# Fitting a nanobody to an acidic face of acyl carrier protein

This site on acyl carrier protein mixes two kinds of chemistry. Leucine, valine, methionine and isoleucine side chains offer an oily, mostly helical surface, but they lie among aspartates and glutamates that are costly to strip of water. A binder has to cover the first group while accommodating the second.

Target sequence: MDTFEKIRALLAEQLDVDPAKITMDSDIMSDFEADSLDIVDMVMTLEDEFGIEVPDDAIESLRTVGDVVNFVDSHAQN

Starting nanobody: DVQLQASGGGSVQAGGSLRLSCVASQNGIGEYIKGWYRQVPGSQRERVALIKGGLTAYAGSVEGRFTISRDNAKNSIYLQMNNLKPEDSAVYYCRADFGRDYWGQGTQVTVSS

Predicted starting complex, target first:
Amino acid sequence: MDTFEKIRALLAEQLDVDPAKITMDSDIMSDFEADSLDIVDMVMTLEDEFGIEVPDDAIESLRTVGDVVNFVDSHAQN
Amino acid sequence: DVQLQASGGGSVQAGGSLRLSCVASQNGIGEYIKGWYRQVPGSQRERVALIKGGLTAYAGSVEGRFTISRDNAKNSIYLQMNNLKPEDSAVYYCRADFGRDYWGQGTQVTVSS
């Protein structure tokens, strides 16, 4: 399963969103009505799932699903 | 085995304050304590406040009244609860994720009108 498909599944489950509505261009806060709890919880989940560390200052740049996919691809081992 | 000890609950009048503490039994685990959750009997456990590094987030119902903080030297997180309301009454739990989920045993908060 590629990185986008993994992230789509996680977001759909965590935010209770239809995975078919999740695209690389989707804005996580506005398109899915995610609040600050959802964002922090999602980041923690990403760190655990992909074995990465997301610095606090990087979170502001992770606006779209595509931003998250690119971040994970840039920082994940293997 | 990781143990989380939650404390600081009690009975207060509406408008009162309480401060909850969650202490991890093993050094170095404090950074993996994710935050505070609460549960009223018959309901699902809900997120109250989360903390990741320096980033904090709150449920809308508690924002502006509760403050989460971390003290890594004491292997602990805290929840300062101000202007308490009867609807804040619940058992409060802390959670850590260190290879798997670990939960504290909870501390009861009761707010009387």

Residues are numbered sequentially along each chain, not by an antibody scheme. All structures and binding effects here are computed, and would take experiments to confirm.

At the start, most contacts come from CDR2, the second of the binder's three variable loops, through Leu50, Lys52, Gly54, Leu55 and Ala57. Arg47 in its framework adds salt bridges to target Asp38 and Asp41. Each variant is made from, and compared with, the best design so far, called the baseline.

## 1. Lys34Arg/Lys52His/Gly54Glu

What happens when two binder lysines and a glycine are replaced?

Predicted affinity is higher with Lys34Arg/Lys52His/Gly54Glu, which becomes the baseline. In CDR2, Lys52 forms salt bridges with target Glu47 and Asp56; His52 hydrogen-bonds to both instead and lies against target Val43, Met44 and Glu47. A ring with polar nitrogens may suit this mixed surface. Arg34 in CDR1 still touches target Met44, and Glu54 keeps the backbone hydrogen bond to target Asp56. This variant alone cannot divide the credit.

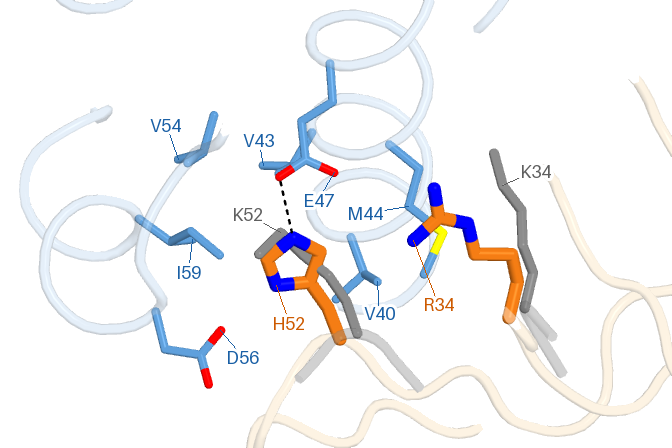
Lys52His and Lys34Arg near target Val43, Met44, Glu47 and Asp56, with old side chains gray, new ones orange and target residues blue. Each close-up shows one of several predicted models, with close polar atoms joined by dashes; only those that persist from model to model count as bonds in the text.

## 2. Leu50Ser/Gly53Glu/Gly99Asn

How do three more polar residues affect the binder?

Leu50Ser/Gly53Glu/Gly99Asn is computed to be unfavorable and is dropped. Ser50 hydrogen-bonds to target Asp41 but gives up leucine's packing against target Leu37 and Val40. The binder's new Glu53 bonds to the backbone of target Asp56 while bringing two negative charges together. Lost hydrophobic cover and repulsion are both plausible costs. Position 99 in CDR3 has no consistent contact either way.

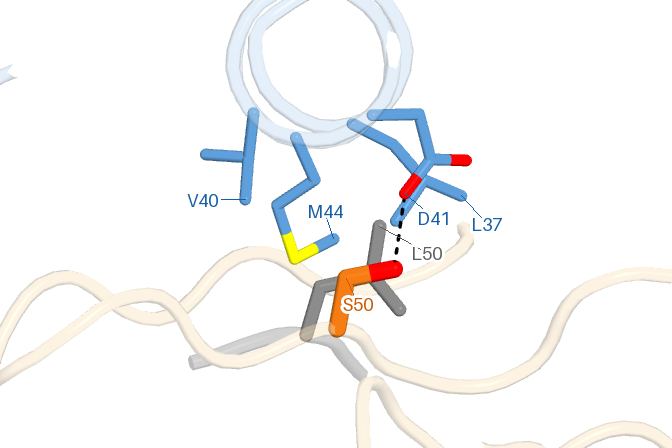
Leu50Ser beside target Leu37, Val40, Asp41 and Met44.

## 3. Gly53Ile

What does a branched, nonpolar side chain do at binder position 53?

Gly53Ile gives higher predicted affinity and joins the baseline. Glycine only grazes target Asp56, whereas isoleucine rests against it. Even an acidic residue has carbon atoms to pack against, so the gain may come from added contact without added charge.

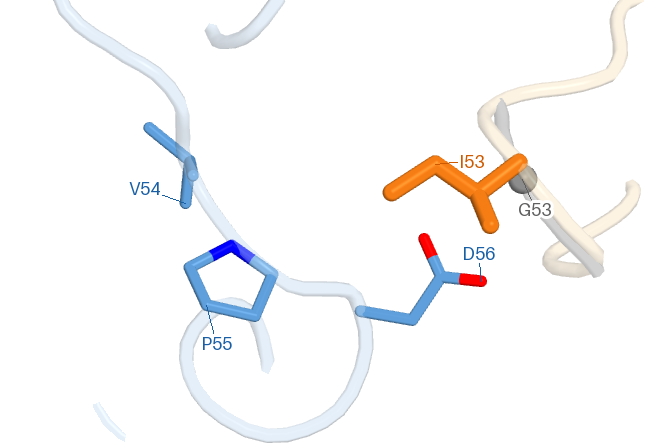
Gly53Ile beside target Val54, Pro55 and Asp56.

## 4. Asp97Lys

Does reversing a charge in CDR3 matter?

Asp97Lys leaves predicted affinity about the same, so the baseline keeps aspartate. Binder Asp97 sits near the like charge of target Asp48, and lysine turns that pairing into a salt bridge with some packing. The contacts alone would suggest a gain; perhaps the cost of dehydrating the charges offsets their attraction.

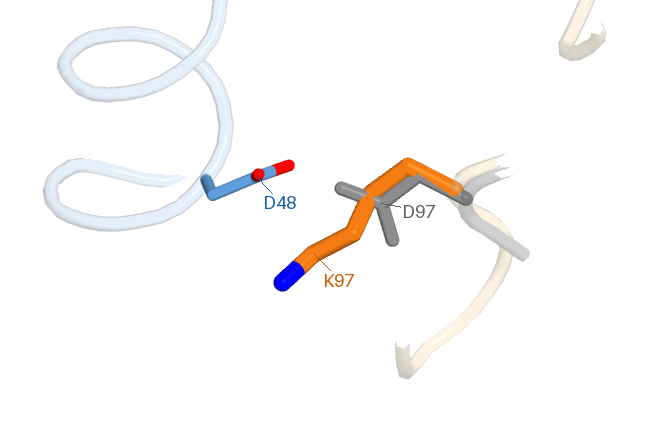
Asp97Lys opposite target Asp48.

## 5. Ile29Val

What follows from trimming a CDR1 side chain by one carbon?

Ile29Val is computed to be roughly neutral and is not kept. Neither residue stays in contact with the target, so the missing carbon probably has little to do at the interface.

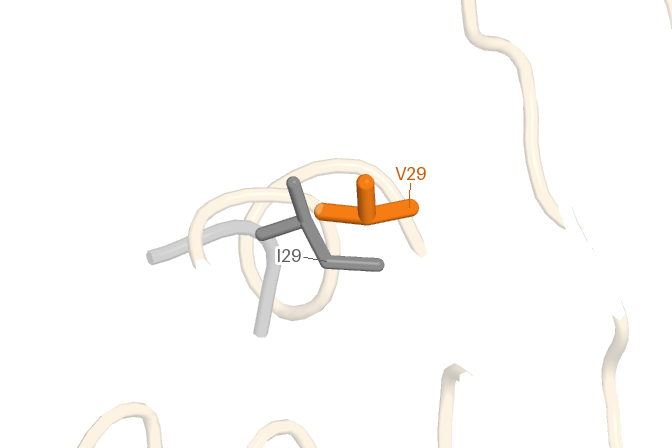
Ile29Val, with no target residue near enough to draw.

## 6. Arg34Lys/Ile53Leu/Ala57His

How do two conservative swaps combine with a histidine at binder position 57?

Predicted affinity is much lower for Arg34Lys/Ile53Leu/Ala57His, and the baseline stands. Ala57 fits against target Ser36, Leu37 and Val40, but histidine retains only Val40. Leu53 meets target Glu53 and Pro55 in place of Asp56, which also loses its bond to the backbone of binder Glu54. Lys34 still touches target Met44. CDR2 seems to shift, though no single change can be blamed.

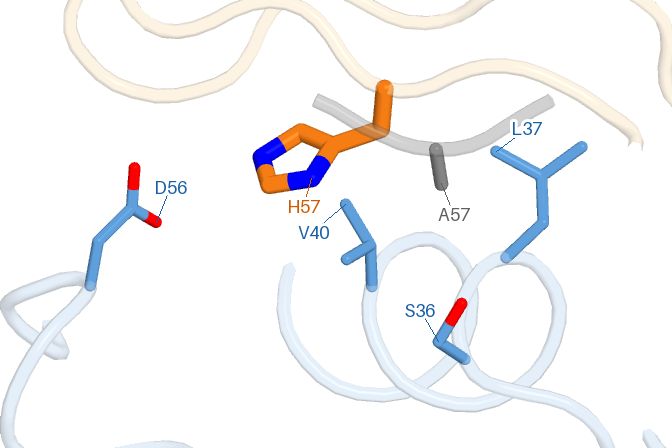
Ala57His near target Ser36, Leu37, Val40 and Asp56.

## 7. His52Tyr/Ile53Gly/Asp97Asn

What if the binder takes a larger ring at 52, glycine at 53 and an amide at 97?

His52Tyr/Ile53Gly/Asp97Asn lowers predicted affinity and is set aside. Tyr52 keeps the hydrogen bond to target Glu47 but trades the one to Asp56 for the backbone of target Val54. Gly53 and binder Leu55 both stop packing against Asp56. Asn97 gains a hydrogen bond to target Asp48, apparently too little to compensate.

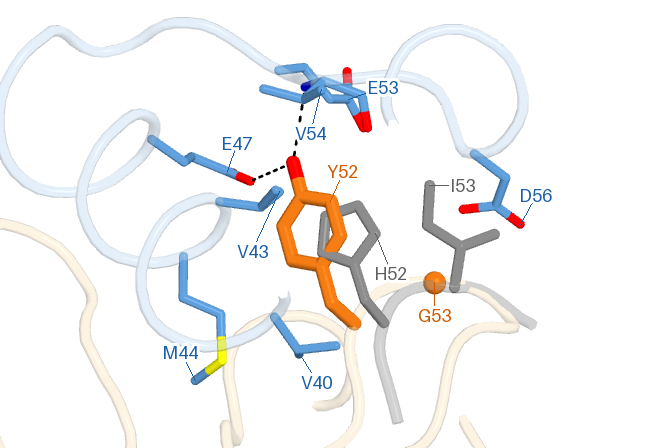
His52Tyr and Ile53Gly near target Val43, Glu47, Val54 and Asp56.

## 8. Ile51Val/His52Tyr/Tyr58Leu

How does Tyr52 fare alongside two other CDR2 changes?

Ile51Val/His52Tyr/Tyr58Leu is computed to be strongly unfavorable and is discarded. Binder positions 51 and 58 only brush the target before and after. Tyr52 again lacks histidine's bond to target Asp56, and binder Ile53, Glu54 and Leu55 all lose contacts with that aspartate. A loosened hold there is a likely cost, although the peripheral changes could also alter the loop's shape.

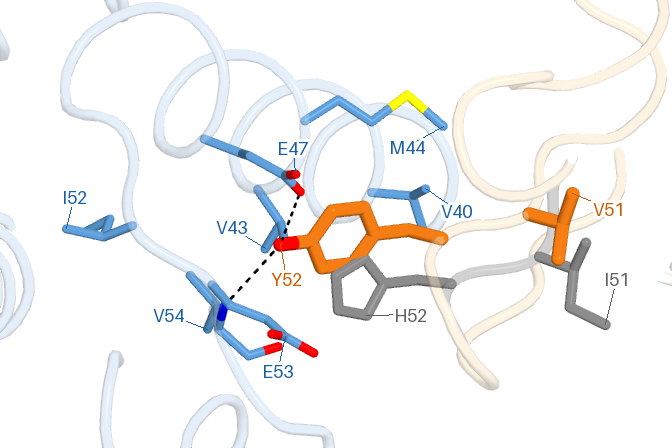
His52Tyr and Ile51Val near target Val43, Met44, Glu47 and Val54.

## 9. Gly30Ala

Does an extra methyl group in CDR1 make a difference?

With Gly30Ala, predicted affinity is essentially unchanged, and glycine stays. Neither residue engages the target steadily. Elsewhere, binder Ala57 loses its contact with target Val40, at no evident cost.

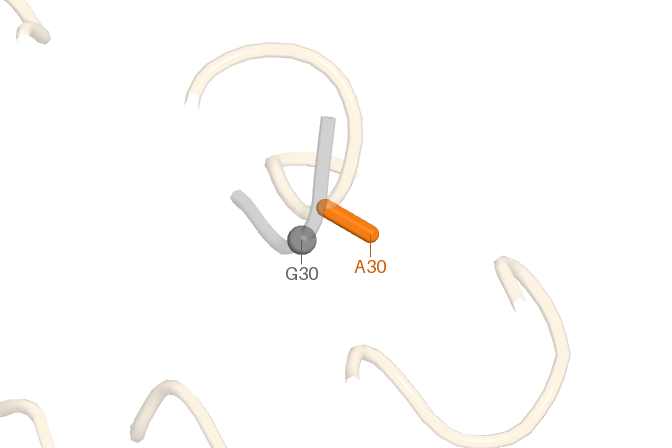
Gly30Ala, with no target residue close enough to appear.

## 10. Leu50His/Ala57Leu/Ala59Tyr

What comes of a histidine at binder position 50 and larger residues at 57 and 59?

Leu50His/Ala57Leu/Ala59Tyr has far lower predicted affinity and is not adopted. In the baseline, Leu50 and Ala57 both cover target Leu37 and Val40, with Ala59 at the fringe. The variant cannot be placed reliably on the target, so its contacts are unknown and crowding is only a guess.

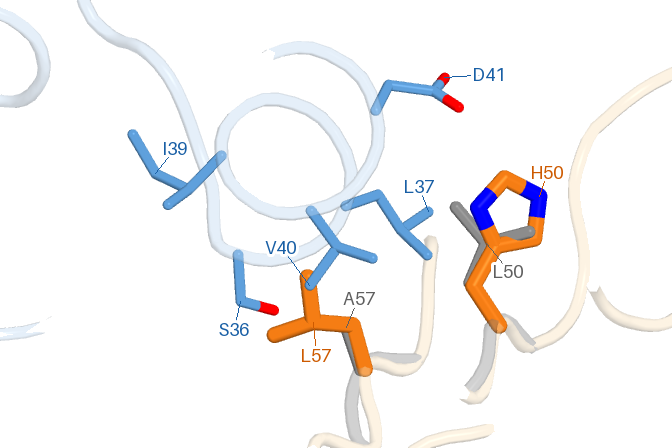
Leu50His and Ala57Leu, overlaid on the baseline's pose, near target Ser36, Leu37, Val40 and Asp41.

## 11. Leu50His/Leu55Tyr/Ala57Asn

How does CDR2 respond when three nonpolar residues acquire polar groups?

Leu50His/Leu55Tyr/Ala57Asn is computed to be highly unfavorable, leaving the baseline in place. The original residues cover target Leu37, Val40 and Ile59, where polar groups might be poorly satisfied. No dependable bound arrangement emerges for the variant, so that explanation cannot be checked.

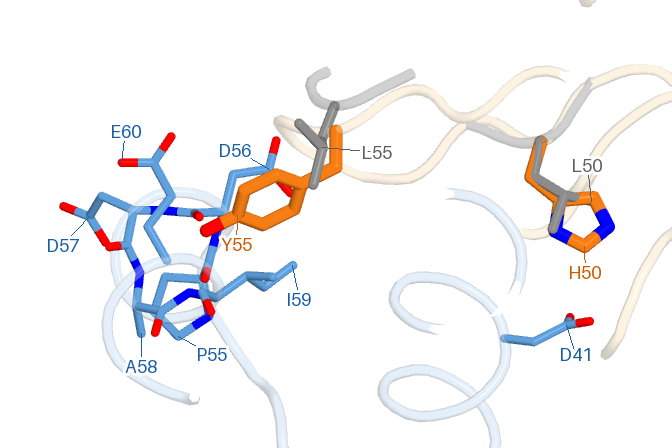
Leu55Tyr and Leu50His, overlaid on the baseline's pose, near target Asp41, Asp56 and Ile59.

## 12. Ile51Met/His52Thr/Tyr58Leu

What does threonine do at binder position 52, with changes at 51 and 58?

Predicted affinity falls sharply with Ile51Met/His52Thr/Tyr58Leu, which is dropped. Thr52 touches target Val43 and Met44 but makes neither of histidine's hydrogen bonds, perhaps for lack of reach. Binder Ile53 and Glu54 also let go of target Asp56, while Met51 and Leu58 remain marginal. A new salt bridge from binder Arg34 to target Asp48 does not rescue the combination.

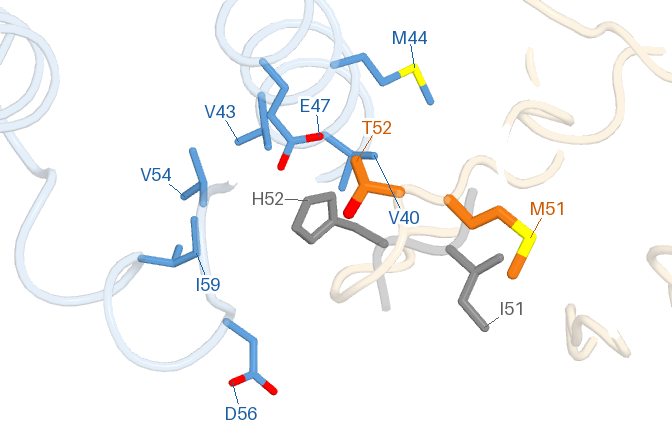
His52Thr and Ile51Met near target Val43, Met44, Glu47 and Asp56.

## 13. His52Lys

What happens if binder position 52 alone returns to lysine?

His52Lys makes predicted affinity much lower, so histidine stays. Lysine replaces the hydrogen bonds to target Glu47 and Asp56 with salt bridges and lies against target Val43, Met44, Val54 and Ile59. These contacts look attractive and do not explain the loss. Burying a charged, flexible chain may cost more than seating a compact ring. This single change does isolate a preference for histidine in the present baseline.

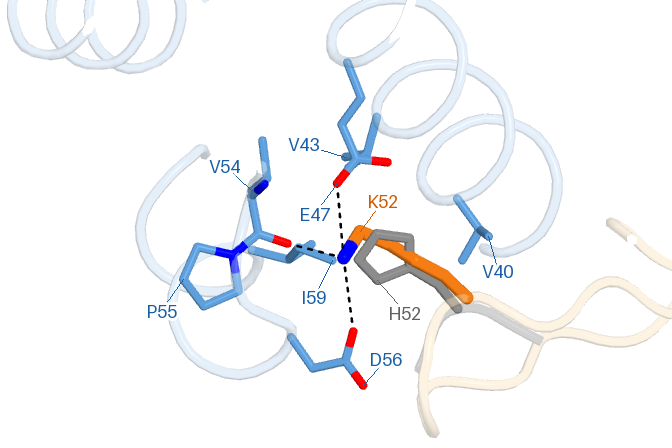
His52Lys among target Val43, Glu47, Val54, Asp56 and Ile59.

## 14. Ala57Gly

What is the effect of removing the methyl group at binder position 57?

Ala57Gly is computed to be unfavorable and is not kept. Glycine hardly reaches target Ser36, Leu37 and Val40, and binder His52 and Leu55 lose some packing too, despite a new bond from the backbone of binder Tyr58 to Ser36. Alanine probably fills a small space and may also steady the loop.

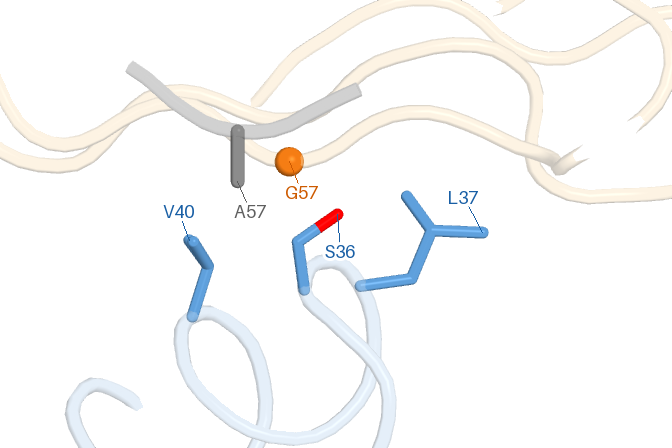
Ala57Gly beside target Ser36, Leu37 and Val40.

## 15. His52Tyr/Ile53Gly/Glu54Ser

How does the binder take three consecutive changes in CDR2?

Predicted affinity is far lower with His52Tyr/Ile53Gly/Glu54Ser, and the baseline holds. Ser54 adds a hydrogen bond to target Asp56. That aspartate, however, loses its bond to His52, its packing with Ile53, and both its packing and backbone bond with binder Leu55. One new polar contact apparently cannot replace this set.

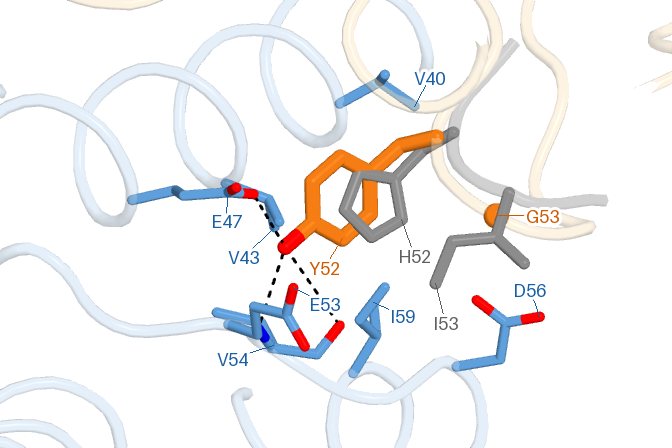
His52Tyr and Ile53Gly near target Val43, Glu47, Asp56 and Ile59.

## 16. Ile53Asp/Ala57Leu/Asp97Ser

What if the binder gains an acid at 53, loses one at 97 and grows at 57?

Ile53Asp/Ala57Leu/Asp97Ser yields lower predicted affinity and is discarded. Asp53 still touches target Asp56, but now with a like charge. Leu57 misses target Leu37, and binder Leu50, His52 and Leu55 each lose hydrophobic contact. Ser97 only skims target Asp48. Repulsion and disturbed packing may outweigh the new bonds from binder Arg34 to target Asp41 and Thr45.

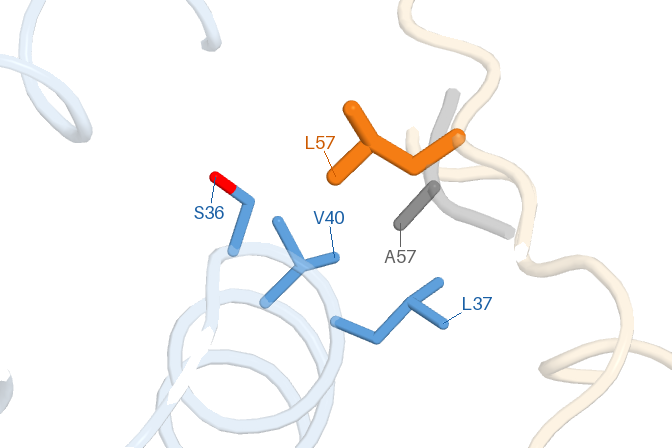
Ala57Leu beside target Ser36, Leu37 and Val40.

## 17. Leu50Phe/Leu55His/Tyr58Gly

What results when two CDR2 leucines become rings and a tyrosine becomes glycine?

Leu50Phe/Leu55His/Tyr58Gly is computed to be very unfavorable and is not carried forward. Phe50 still covers target Leu37 and Val40, and His55 retains target Asp56 and Ile59. Binder Ala57 loses Val40, while binder Arg47 gains a salt bridge to target Asp35. Such modest differences do not explain so large a drop. Gly58, though scarcely in contact, might leave the loop less supported.

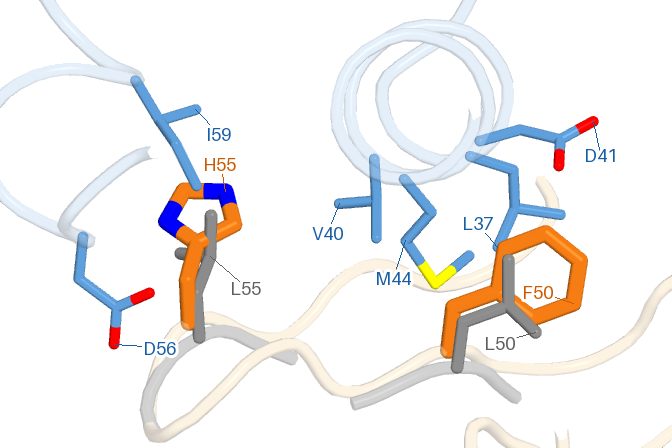
Leu50Phe and Leu55His near target Leu37, Val40, Asp56 and Ile59.

## The resulting design

The best design carries Lys34Arg/Lys52His/Gly53Ile/Gly54Glu, from variants 1 and 3. Its predicted affinity is much higher than that of the starting nanobody, and its interface is modelled with moderate confidence.

Final sequence: DVQLQASGGGSVQAGGSLRLSCVASQNGIGEYIRGWYRQVPGSQRERVALIHIELTAYAGSVEGRFTISRDNAKNSIYLQMNNLKPEDSAVYYCRADFGRDYWGQGTQVTVSS

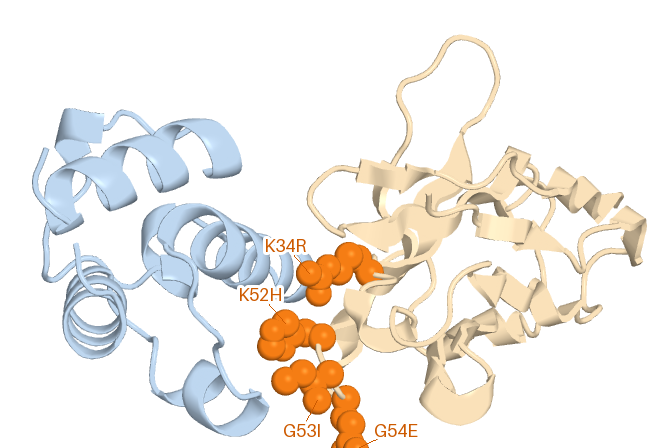
The whole final complex, with the target pale blue, the binder pale orange and side chains that differ from the start as orange spheres.

## What does this target want from a binder?

The predictions favor a closely fitted CDR2. At position 52 they prefer histidine, which hydrogen-bonds to target Glu47 and Asp56 while packing against Val43 and Ile59. Lysine there is computed to be much worse, and tyrosine and threonine appear only in unfavorable combinations. Target Asp56 is also held by the binder's nonpolar Ile53 and Leu55 and by the backbone at 54 and 55.

Over target Leu37 and Val40, the favored binder residues are an aliphatic Leu50 and a small Ala57. Glycine at 57 lowers predicted affinity, as does every tested combination with a larger residue there. Binder Arg47 pairs with target Asp38 and Asp41, and Arg34 rests on target Met44, though neither is tested alone.

The predictions argue against acids at binder position 53, polar replacements for the leucines, and changes that pull CDR2 off target Asp56, with the caution that much of this evidence comes from combined changes. The single changes at binder positions 29, 30 and 97 make little difference. Acidic as this target is, the predictions reward close fit more than extra salt bridges.